Client: What surface does my minibinder cover on its target, a phage tail protein from Enterobacteriaceae?

Target: MGEAAKRGVGTGENQIPDMASFSGVRDYYGKQLLPGGLILQWLTIPSSAAAKAVTLNNGNYQLSGYKWPQSFGVLFAVFATKVSGSTNEAYAISVNRHSTDVIVTWNARKADDVHILGIGKL

Starting binder: MERLTFEEALRRLYQAMAEAYRAGEGPSEALYRRLAELWFELEAAMAREFSGEDVSGLEAVREEQVEANIRDFRRIFARLLELLRNQ

Folding the sequences together gives this model.
């Protein structure tokens, strides 16, 4: 019986991700149960996917279709960050609070990674 | 707050959340700030560890972001306390 079979699949129902597997991976995602029925979830969207974002009429870029590892019952807060290694800038960025997936909109450099954190209840 | 790895930030956030959940009338001001700072550290660690990014730009807006995080945690716990009263 392998290590994964003992813990189950890393992004599966109520599993704690294997922290060693996070190192250096751009498509990184996971979930963590918290006290009180809360759950924290995270996603990193790679620059290659961000480069394909839709350009809105106002010139902002938008990505959609990225699912949380587990749908929230109630999503309380979502945070998103884009950081360019070449400019050391943080961008203005917004996220629609969807319980099943993430819609991210930003007004700066298109092709940088997007790091998203969400907290809510199941 | 010191620079934390993602794992350490997550562990400390879990512990602070447990403390906040046990607080009968909601978290103290100091606890809200600690939660907010740990949330910031978690974002910074994601950028460093998952993308190899230099986070000095994010650090430059730390206080603005921490203040926003405090407001979010107050809303989260206000909602949780409301739900518990209706049980």
């Amino acid at each position: 019986m392998g290590e994964a079979a003992k813990r189950g699949v890393g992004t599966g129902e109520n599993q704690i991700p294997d922290m060693a597997s996070f190192s250096g991976v751009r498509d990184y995602y996971g979930k963590q149960l918290l006290p009180g029925g809360l759950i924290l979830q995270w996603l990193t969207i790679p620059s290659s996917a961000a480069a394909k974002a839709v350009t809105l009429n106002n010139g902002n870029y938008q990505l959609s279709g990225y699912k949380w590892p587990q749908s929230f019952g109630v999503l309380f807060a979502v945070f998103a960050t884009k950081v360019s290694g070449s400019t050391n800038e943080a961008y203005a960025i917004s996220v629609n609070r969807h319980s099943t997936d993430v819609i991210v909109t930003w007004n700066a450099r298109k092709a940088d990674d997007v790091h998203i954190l969400g907290i809510g209840k199941l | 707050m010191e620079r934390l790895t993602f794992e350490e930030a997550l562990r400390r956030l879990y512990q602070a959340m447990a403390e906040a959940y046990r607080a009968g009338e909601g978290p103290s001001e100091a606890l809200y700030r600690r939660l907010a700072e740990l949330w910031f550290e978690l974002e910074a660690a994601m950028a460093r560890e998952f993308s190899g990014e230099d986070v000095s730009g994010l650090e430059a807006v730390r206080e603005e972001q921490v203040e926003a995080n405090i407001r979010d945690f107050r809303r989260i716990f206000a909602r949780l306390l409301e739900l518990l009263r209706n049980q």

Consultant: Its three helices cover a largely nonpolar face made mostly of strands, including the target's Leu34, Trp42, Phe79 and Leu117. Every structure and binding effect here is calculated, not measured. Each mutant is compared with the baseline, the best design so far, and replaces it only if predicted to be better.

Client: Binder Phe50, in helix 2, rests against target Phe22, Tyr28, Trp42 and Thr44. Would p.Phe50Gln help or hurt?

Consultant: Hurt badly, by prediction. No reliable complex emerges, probably because an amide is a poor substitute for a ring among these aromatics.

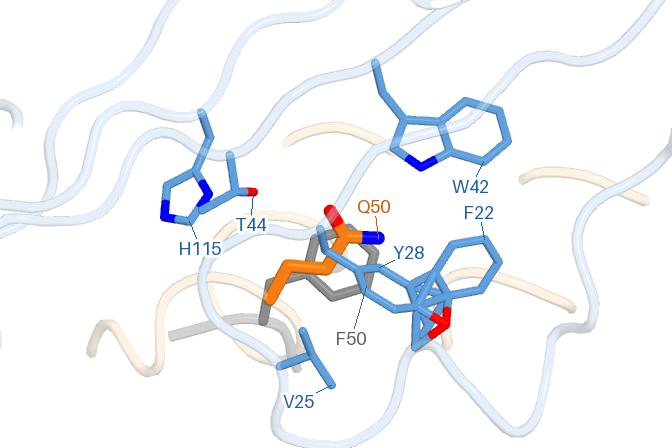
p.Phe50Gln overlaid on the baseline pose near target Phe22, Tyr28 and Trp42, with the old side chain gray, the new orange and target residues blue. The close-ups each come from a single predicted structure, whose polar contacts are dashed; the discussion ignores those that don't recur across predictions.

Client: Binder Phe6, in helix 1, touches target Met19 and Trp42. Is complex formation favoured by p.Phe6Tyr?

Consultant: Strongly disfavoured in the model, which finds no convincing placement. The added hydroxyl may lack room or a polar partner.

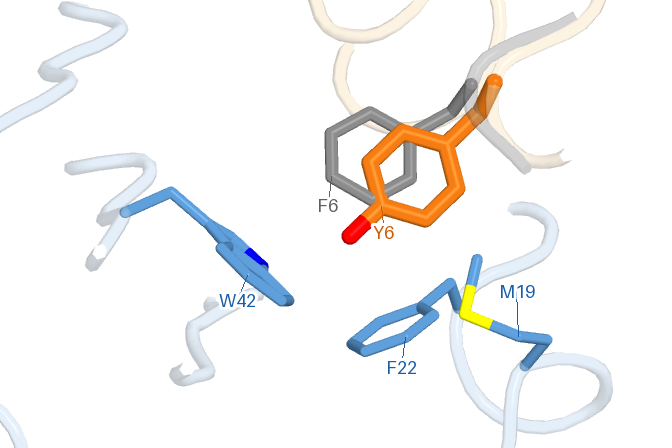
p.Phe6Tyr overlaid on the baseline pose near target Met19, Phe22 and Trp42.

Client: Binder Trp39, in helix 2, covers target Leu40, Phe79, Leu117 and Ile119. Does p.Trp39Arg make a stronger or weaker binder?

Consultant: Weaker, as predicted. Arginine keeps only Phe79; binder Phe73 gains target Ile119, while binder Leu80 loses target Leu38. A charge probably suits this greasy patch poorly.

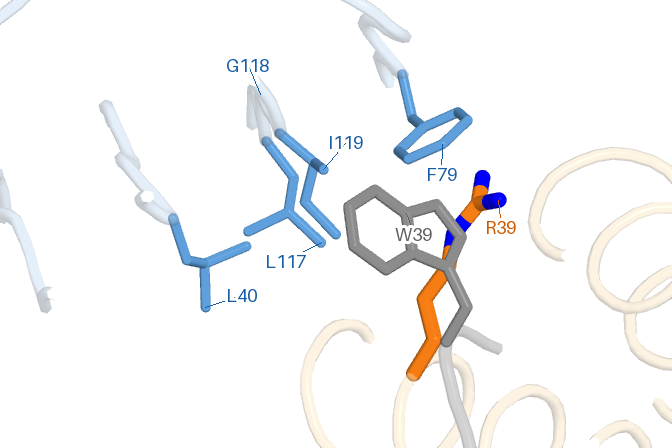
p.Trp39Arg beside target Leu40, Phe79, Leu117 and Ile119.

Client: Binder Met46, in helix 2, lies against target Trp42, His115 and Leu117. Does p.Met46Ser improve complementarity?

Consultant: No, predicted binding worsens sharply, with no dependable pose. Small, polar serine likely leaves a gap.

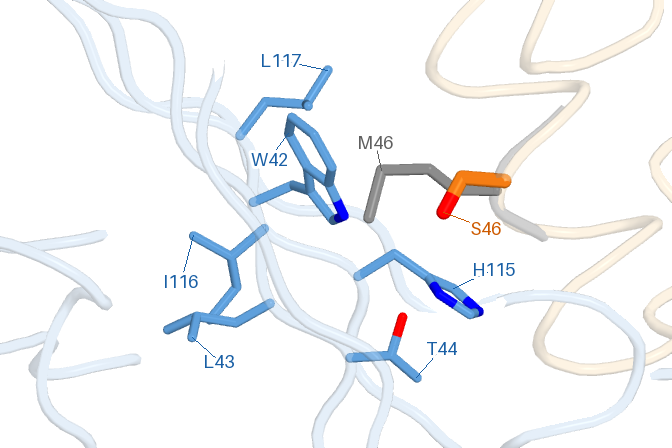
p.Met46Ser overlaid on the baseline pose near target Trp42, His115 and Leu117.

Client: Would p.Phe50Ile help or hurt, given that ring's aromatic neighbours on the target?

Consultant: Hurt, the model says. Isoleucine touches target Tyr28, Thr44 and His115 but loses Phe22 and Trp42, and binder Ser51 stops packing against target Asp113. Hydrophobicity alone seems insufficient.

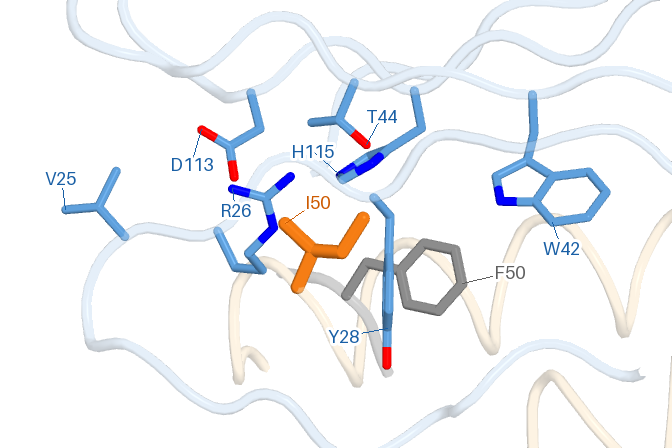
p.Phe50Ile beside target Tyr28, Trp42, Thr44 and His115.

Client: Is binding favoured by p.Met46Tyr, where methionine meets target Trp42, His115 and Leu117?

Consultant: Heavily disfavoured, computationally, and no trustworthy complex forms. Since serine also fails, the site probably needs a flexible, nonpolar chain of intermediate size.

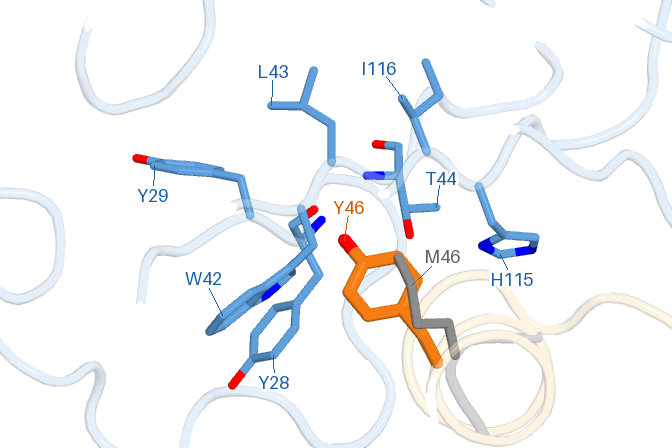
p.Met46Tyr overlaid on the baseline pose near target Tyr28, Trp42 and His115.

Client: Binder Glu43, in helix 2, touches target Leu117. Stronger or weaker with p.Glu43Gln?

Consultant: Predicted stronger, so this becomes the baseline. Glutamine trades that contact for a hydrogen bond to target Thr81. Shedding a charge beside nonpolar residues may also help.

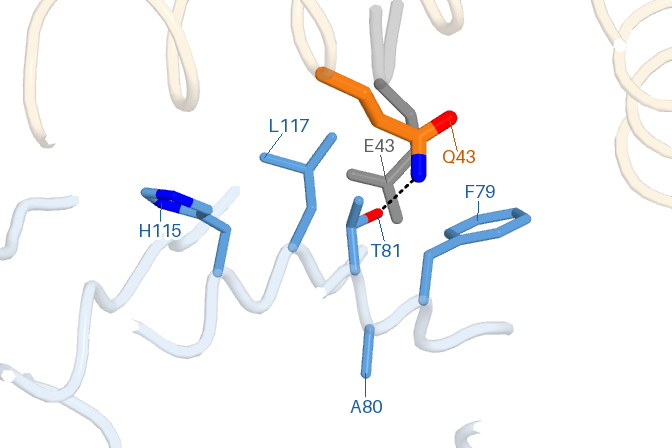
p.Glu43Gln beside target Thr81 and Leu117.

Client: Binder Ala47, in helix 2, just grazes target Val83 and His115. Does p.Ala47Phe improve the fit?

Consultant: No, modelled binding is far worse, with no credible arrangement. The ring is probably too large for the space.

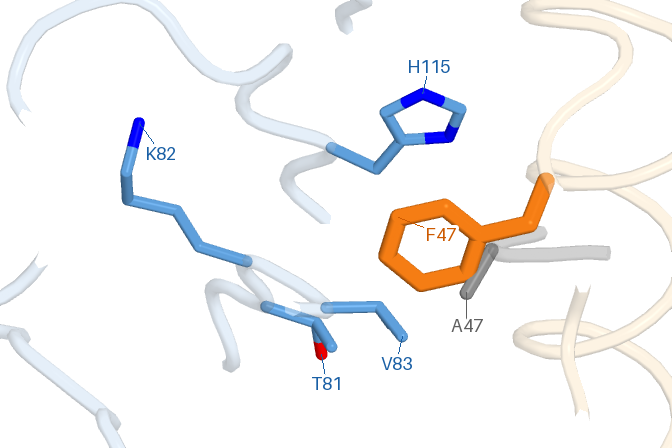
p.Ala47Phe beside target Thr81, Val83 and His115.

Client: Binder Phe50 now contacts target Tyr28, Trp42 and Thr44. Would p.Phe50His help or hurt?

Consultant: Neither, really, by prediction. Histidine keeps Tyr28 and Thr44, hydrogen-bonding to the latter, and binder Glu53 bonds to the backbone of target Gly85. Set against glutamine and isoleucine, this suggests a flat ring is what matters.

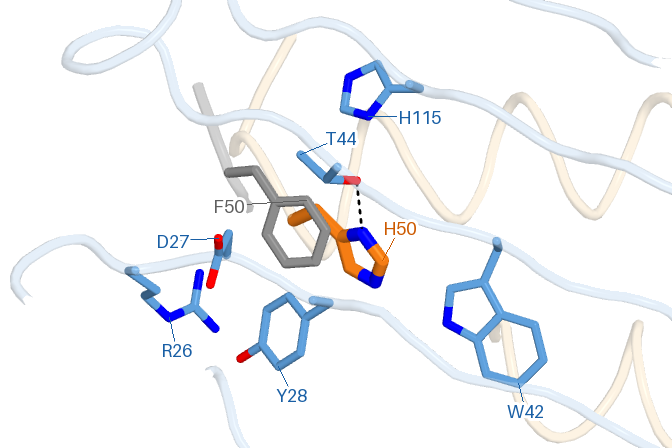
p.Phe50His beside target Tyr28, Trp42 and Thr44.

Client: Binder Asp72, in helix 3, leans on target Phe79. Is the complex favoured by p.Asp72Glu?

Consultant: Favoured in the calculation, and carried forward. Glutamate retains Phe79, and binder Met17 gains target Pro35. Longer reach may help, but these contacts hardly explain the gain.

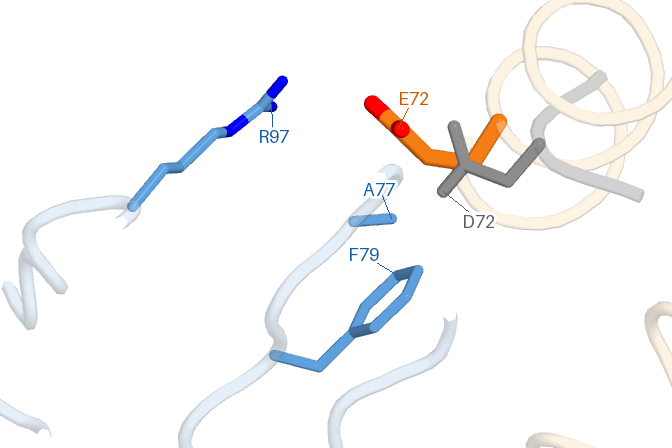
p.Asp72Glu beside target Ala77, Phe79 and Arg97.

Client: Stronger or weaker with p.Trp39Met, replacing the ring over target Leu40, Phe79, Leu117 and Ile119?

Consultant: Stronger, the model predicts, giving a new baseline. Methionine keeps only Phe79 and Leu117, but binder Met17, Gln43 and Leu58 gain packing against target Leu34, Thr81 and Val83, respectively. A slimmer chain, uncharged unlike arginine, may let the helices settle.

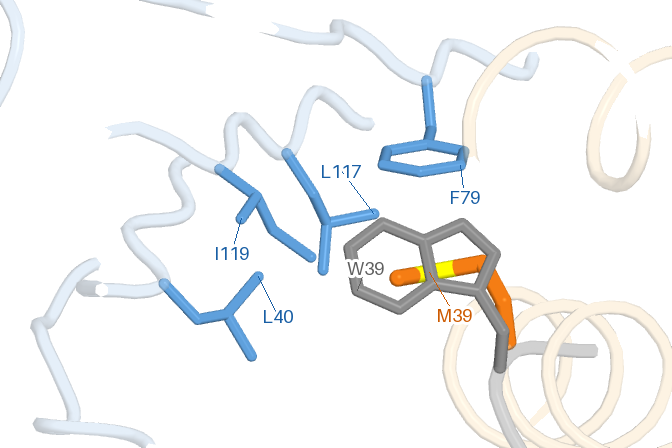
p.Trp39Met beside target Leu40, Phe79, Leu117 and Ile119.

Client: Binder Phe6 now touches only target Trp42. Does p.Phe6Leu improve complementarity?

Consultant: No, predicted binding is essentially unchanged. Leucine makes no lasting contact, the binder shifts, and its Leu10 leaves target Gln32. The ring seems dispensable, so tyrosine's problem was perhaps its hydroxyl.

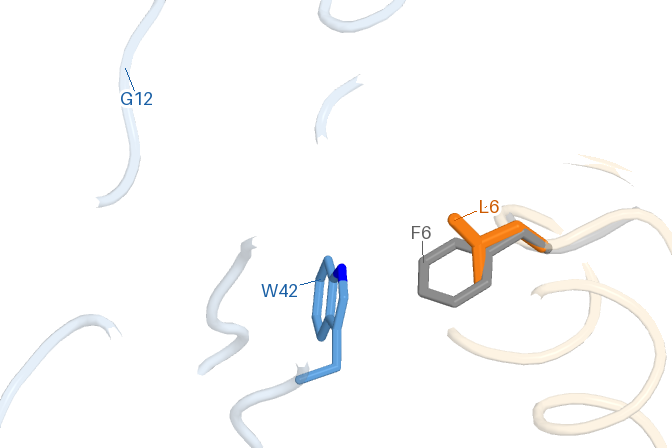
p.Phe6Leu beside target Gly12 and Trp42.

Client: Binder Ala18, in helix 1, touches target Pro35, and binder Glu53, in a loop, sits near the like charge of target Asp113. Would p.Ala18Lys with p.Glu53Lys help or hurt?

Consultant: Neither, as computed. Binder Lys18 keeps Pro35, and Lys53 meets target Val83, which binder Leu58 loses. Any relief of repulsion brings no net benefit.

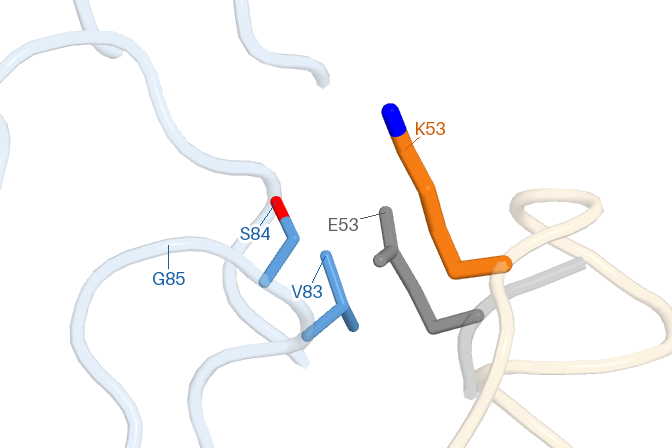
p.Glu53Lys beside target Val83, Ser84 and Gly85.

Client: In binder helix 3, Glu64 has no stable target contact. Glu72 now packs against target Ala77, Val78 and Phe79, hydrogen-bonds to Val78's backbone and forms a salt bridge with Arg97. Is binding favoured by p.Glu64Val with p.Glu72Gln?

Consultant: Predicted formation is unaffected. Binder Val64 stays out of contact, and Gln72 keeps Ala77 and Phe79 without either polar link. Length may therefore matter more than charge, though the paired substitution clouds that.

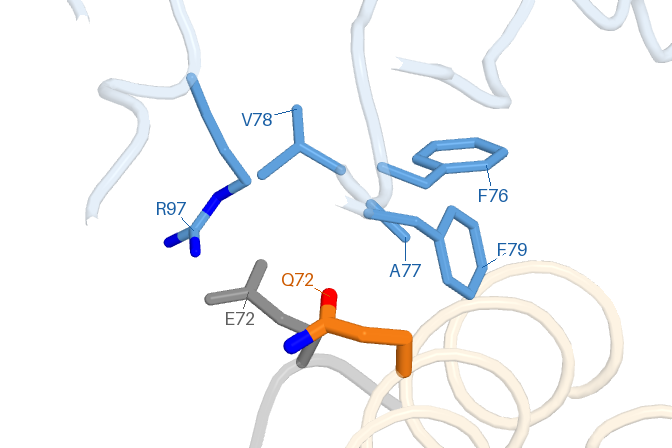
p.Glu72Gln beside target Ala77, Val78, Phe79 and Arg97.

Client: Binder Tyr14, in helix 1, covers target Leu34 and Pro35, while binder Ala47 still skims target Val83 and His115. Stronger or weaker with p.Tyr14Gln and p.Ala47Ile?

Consultant: Stronger by prediction, and both join the baseline. Binder Gln14 touches target Gln32 and hydrogen-bonds to the backbone of Leu33. Binder Ile47 packs against target Val83, which binder Leu58 loses. Isoleucine plausibly fills space that phenylalanine overfills, but neither substitution can take sole credit.

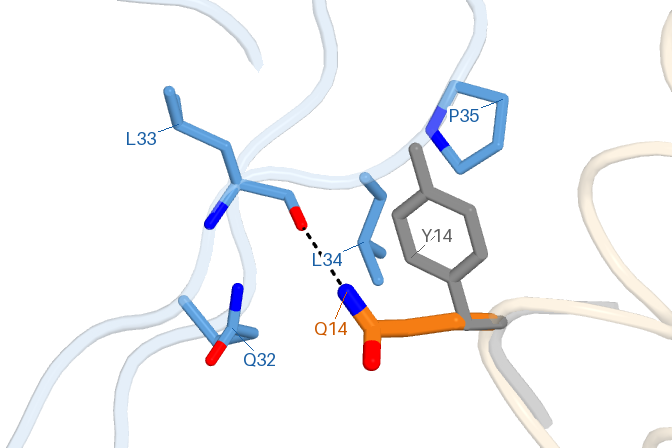
p.Tyr14Gln beside target Gln32, Leu33, Leu34 and Pro35.

Client: Binder Val61, in helix 3, touches target Tyr91. Does p.Val61Arg improve the fit?

Consultant: No, modelled binding holds level. Arginine keeps that contact, probably through its hydrocarbon stem.

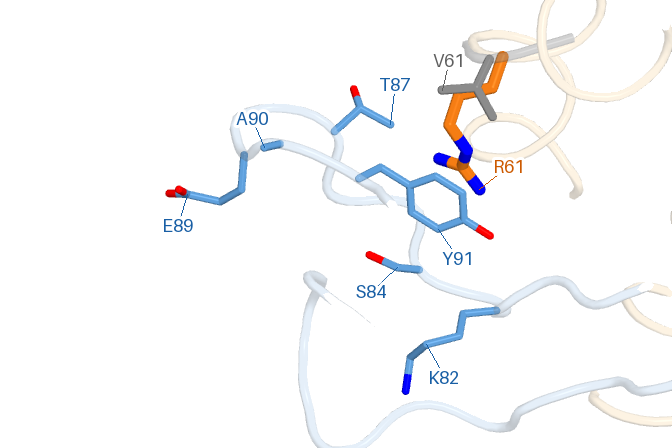
p.Val61Arg beside target Glu89 and Tyr91.

Client: Binder Gly57, in helix 3, brushes target Ser84 and Gly85. Would p.Gly57Thr help or hurt?

Consultant: Neither, the prediction says. Threonine packs against Ser84 and hydrogen-bonds to its backbone, perhaps merely replacing water at this loop.

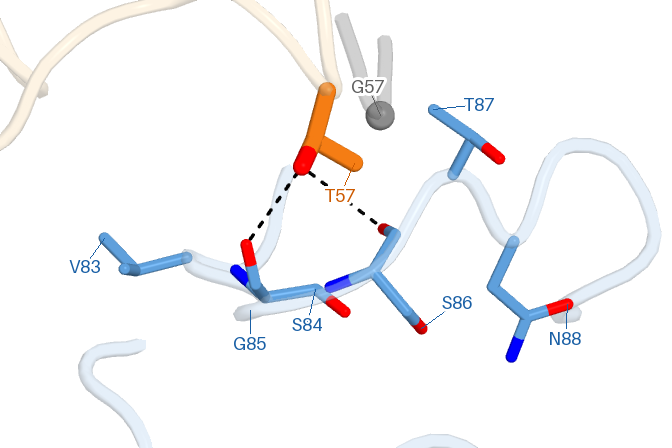
p.Gly57Thr beside target Ser84 and Gly85.

Client: Binder Gln14 holds target Gln32 and the Leu33 backbone, and binder Val61 meets target Tyr91. Is the complex favoured by p.Gln14Arg with p.Val61Arg?

Consultant: It is computed to be unaffected. The arginines keep Gln32 and Tyr91, but the backbone bond goes, and binder Met17 loses target Pro35. Since p.Val61Arg alone is neutral, that bond looks nonessential.

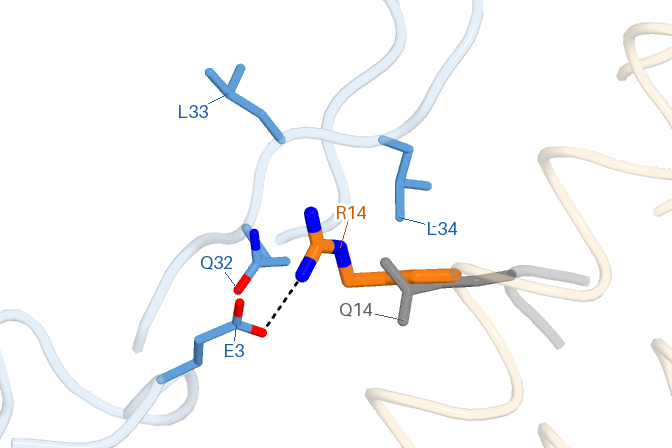
p.Gln14Arg beside target Gln32, Leu33 and Leu34.

Client: Binder Phe6 touches target Trp42, and binder Leu80, in helix 3, touches target Leu38 and Phe76. Stronger or weaker with p.Phe6Ile and p.Leu80Tyr?

Consultant: Far weaker, by prediction, with no settled pose. Tyrosine may crowd its site, or isoleucine may fit where leucine did less comfortably; the pair cannot separate these causes.

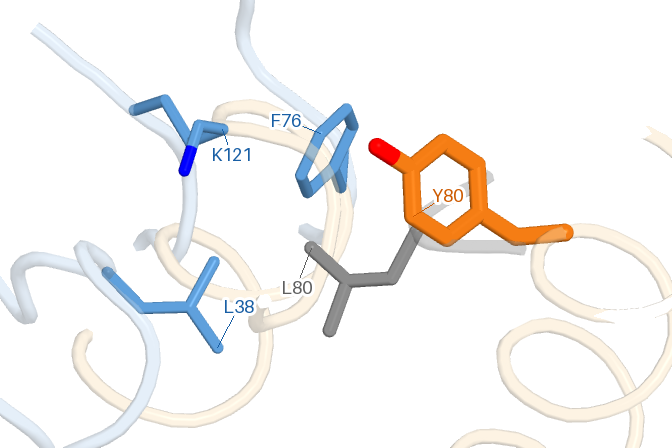
p.Leu80Tyr overlaid on the baseline pose near target Leu38, Phe76 and Lys121.

Client: Which design is best overall?

Consultant: The one carrying p.Tyr14Gln, p.Trp39Met, p.Glu43Gln, p.Ala47Ile and p.Asp72Glu. It is predicted to bind far better than the start, with a confidently modelled interface.

Final binder: MERLTFEEALRRLQQAMAEAYRAGEGPSEALYRRLAELMFELQAAMIREFSGEDVSGLEAVREEQVEANIREFRRIFARLLELLRNQ

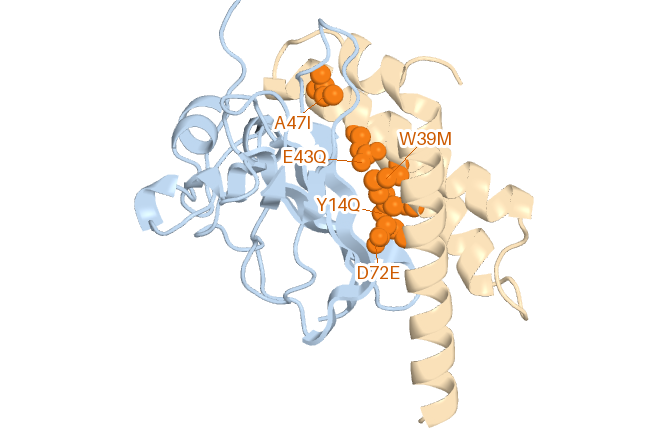
The final complex, with the target pale blue, the binder pale orange and the side chains that differ from the start as orange spheres.

Client: What does this target want from a binder?

Consultant: The predictions favour close, mostly nonpolar packing from binder helix 2: methionine at 39 against target Phe79 and Leu117, methionine at 46 against Trp42, His115 and Leu117, and a flat ring at 50 against Tyr28. They also favour glutamine at 43 by target Thr81 and, as a pair, isoleucine at 47 by Val83 with glutamine at 14 by Gln32.

On the flanks, they favour glutamate over aspartate at binder position 72, with phenylalanine or leucine at 6, and give no reason to replace Leu80. The substitutions tried at binder positions 18, 53, 57, 61 and 64 bring no predicted gain.

They disfavour tyrosine at binder position 6, arginine at 39, serine or tyrosine at 46, phenylalanine at 47, glutamine or isoleucine at 50, and isoleucine at 6 combined with tyrosine at 80.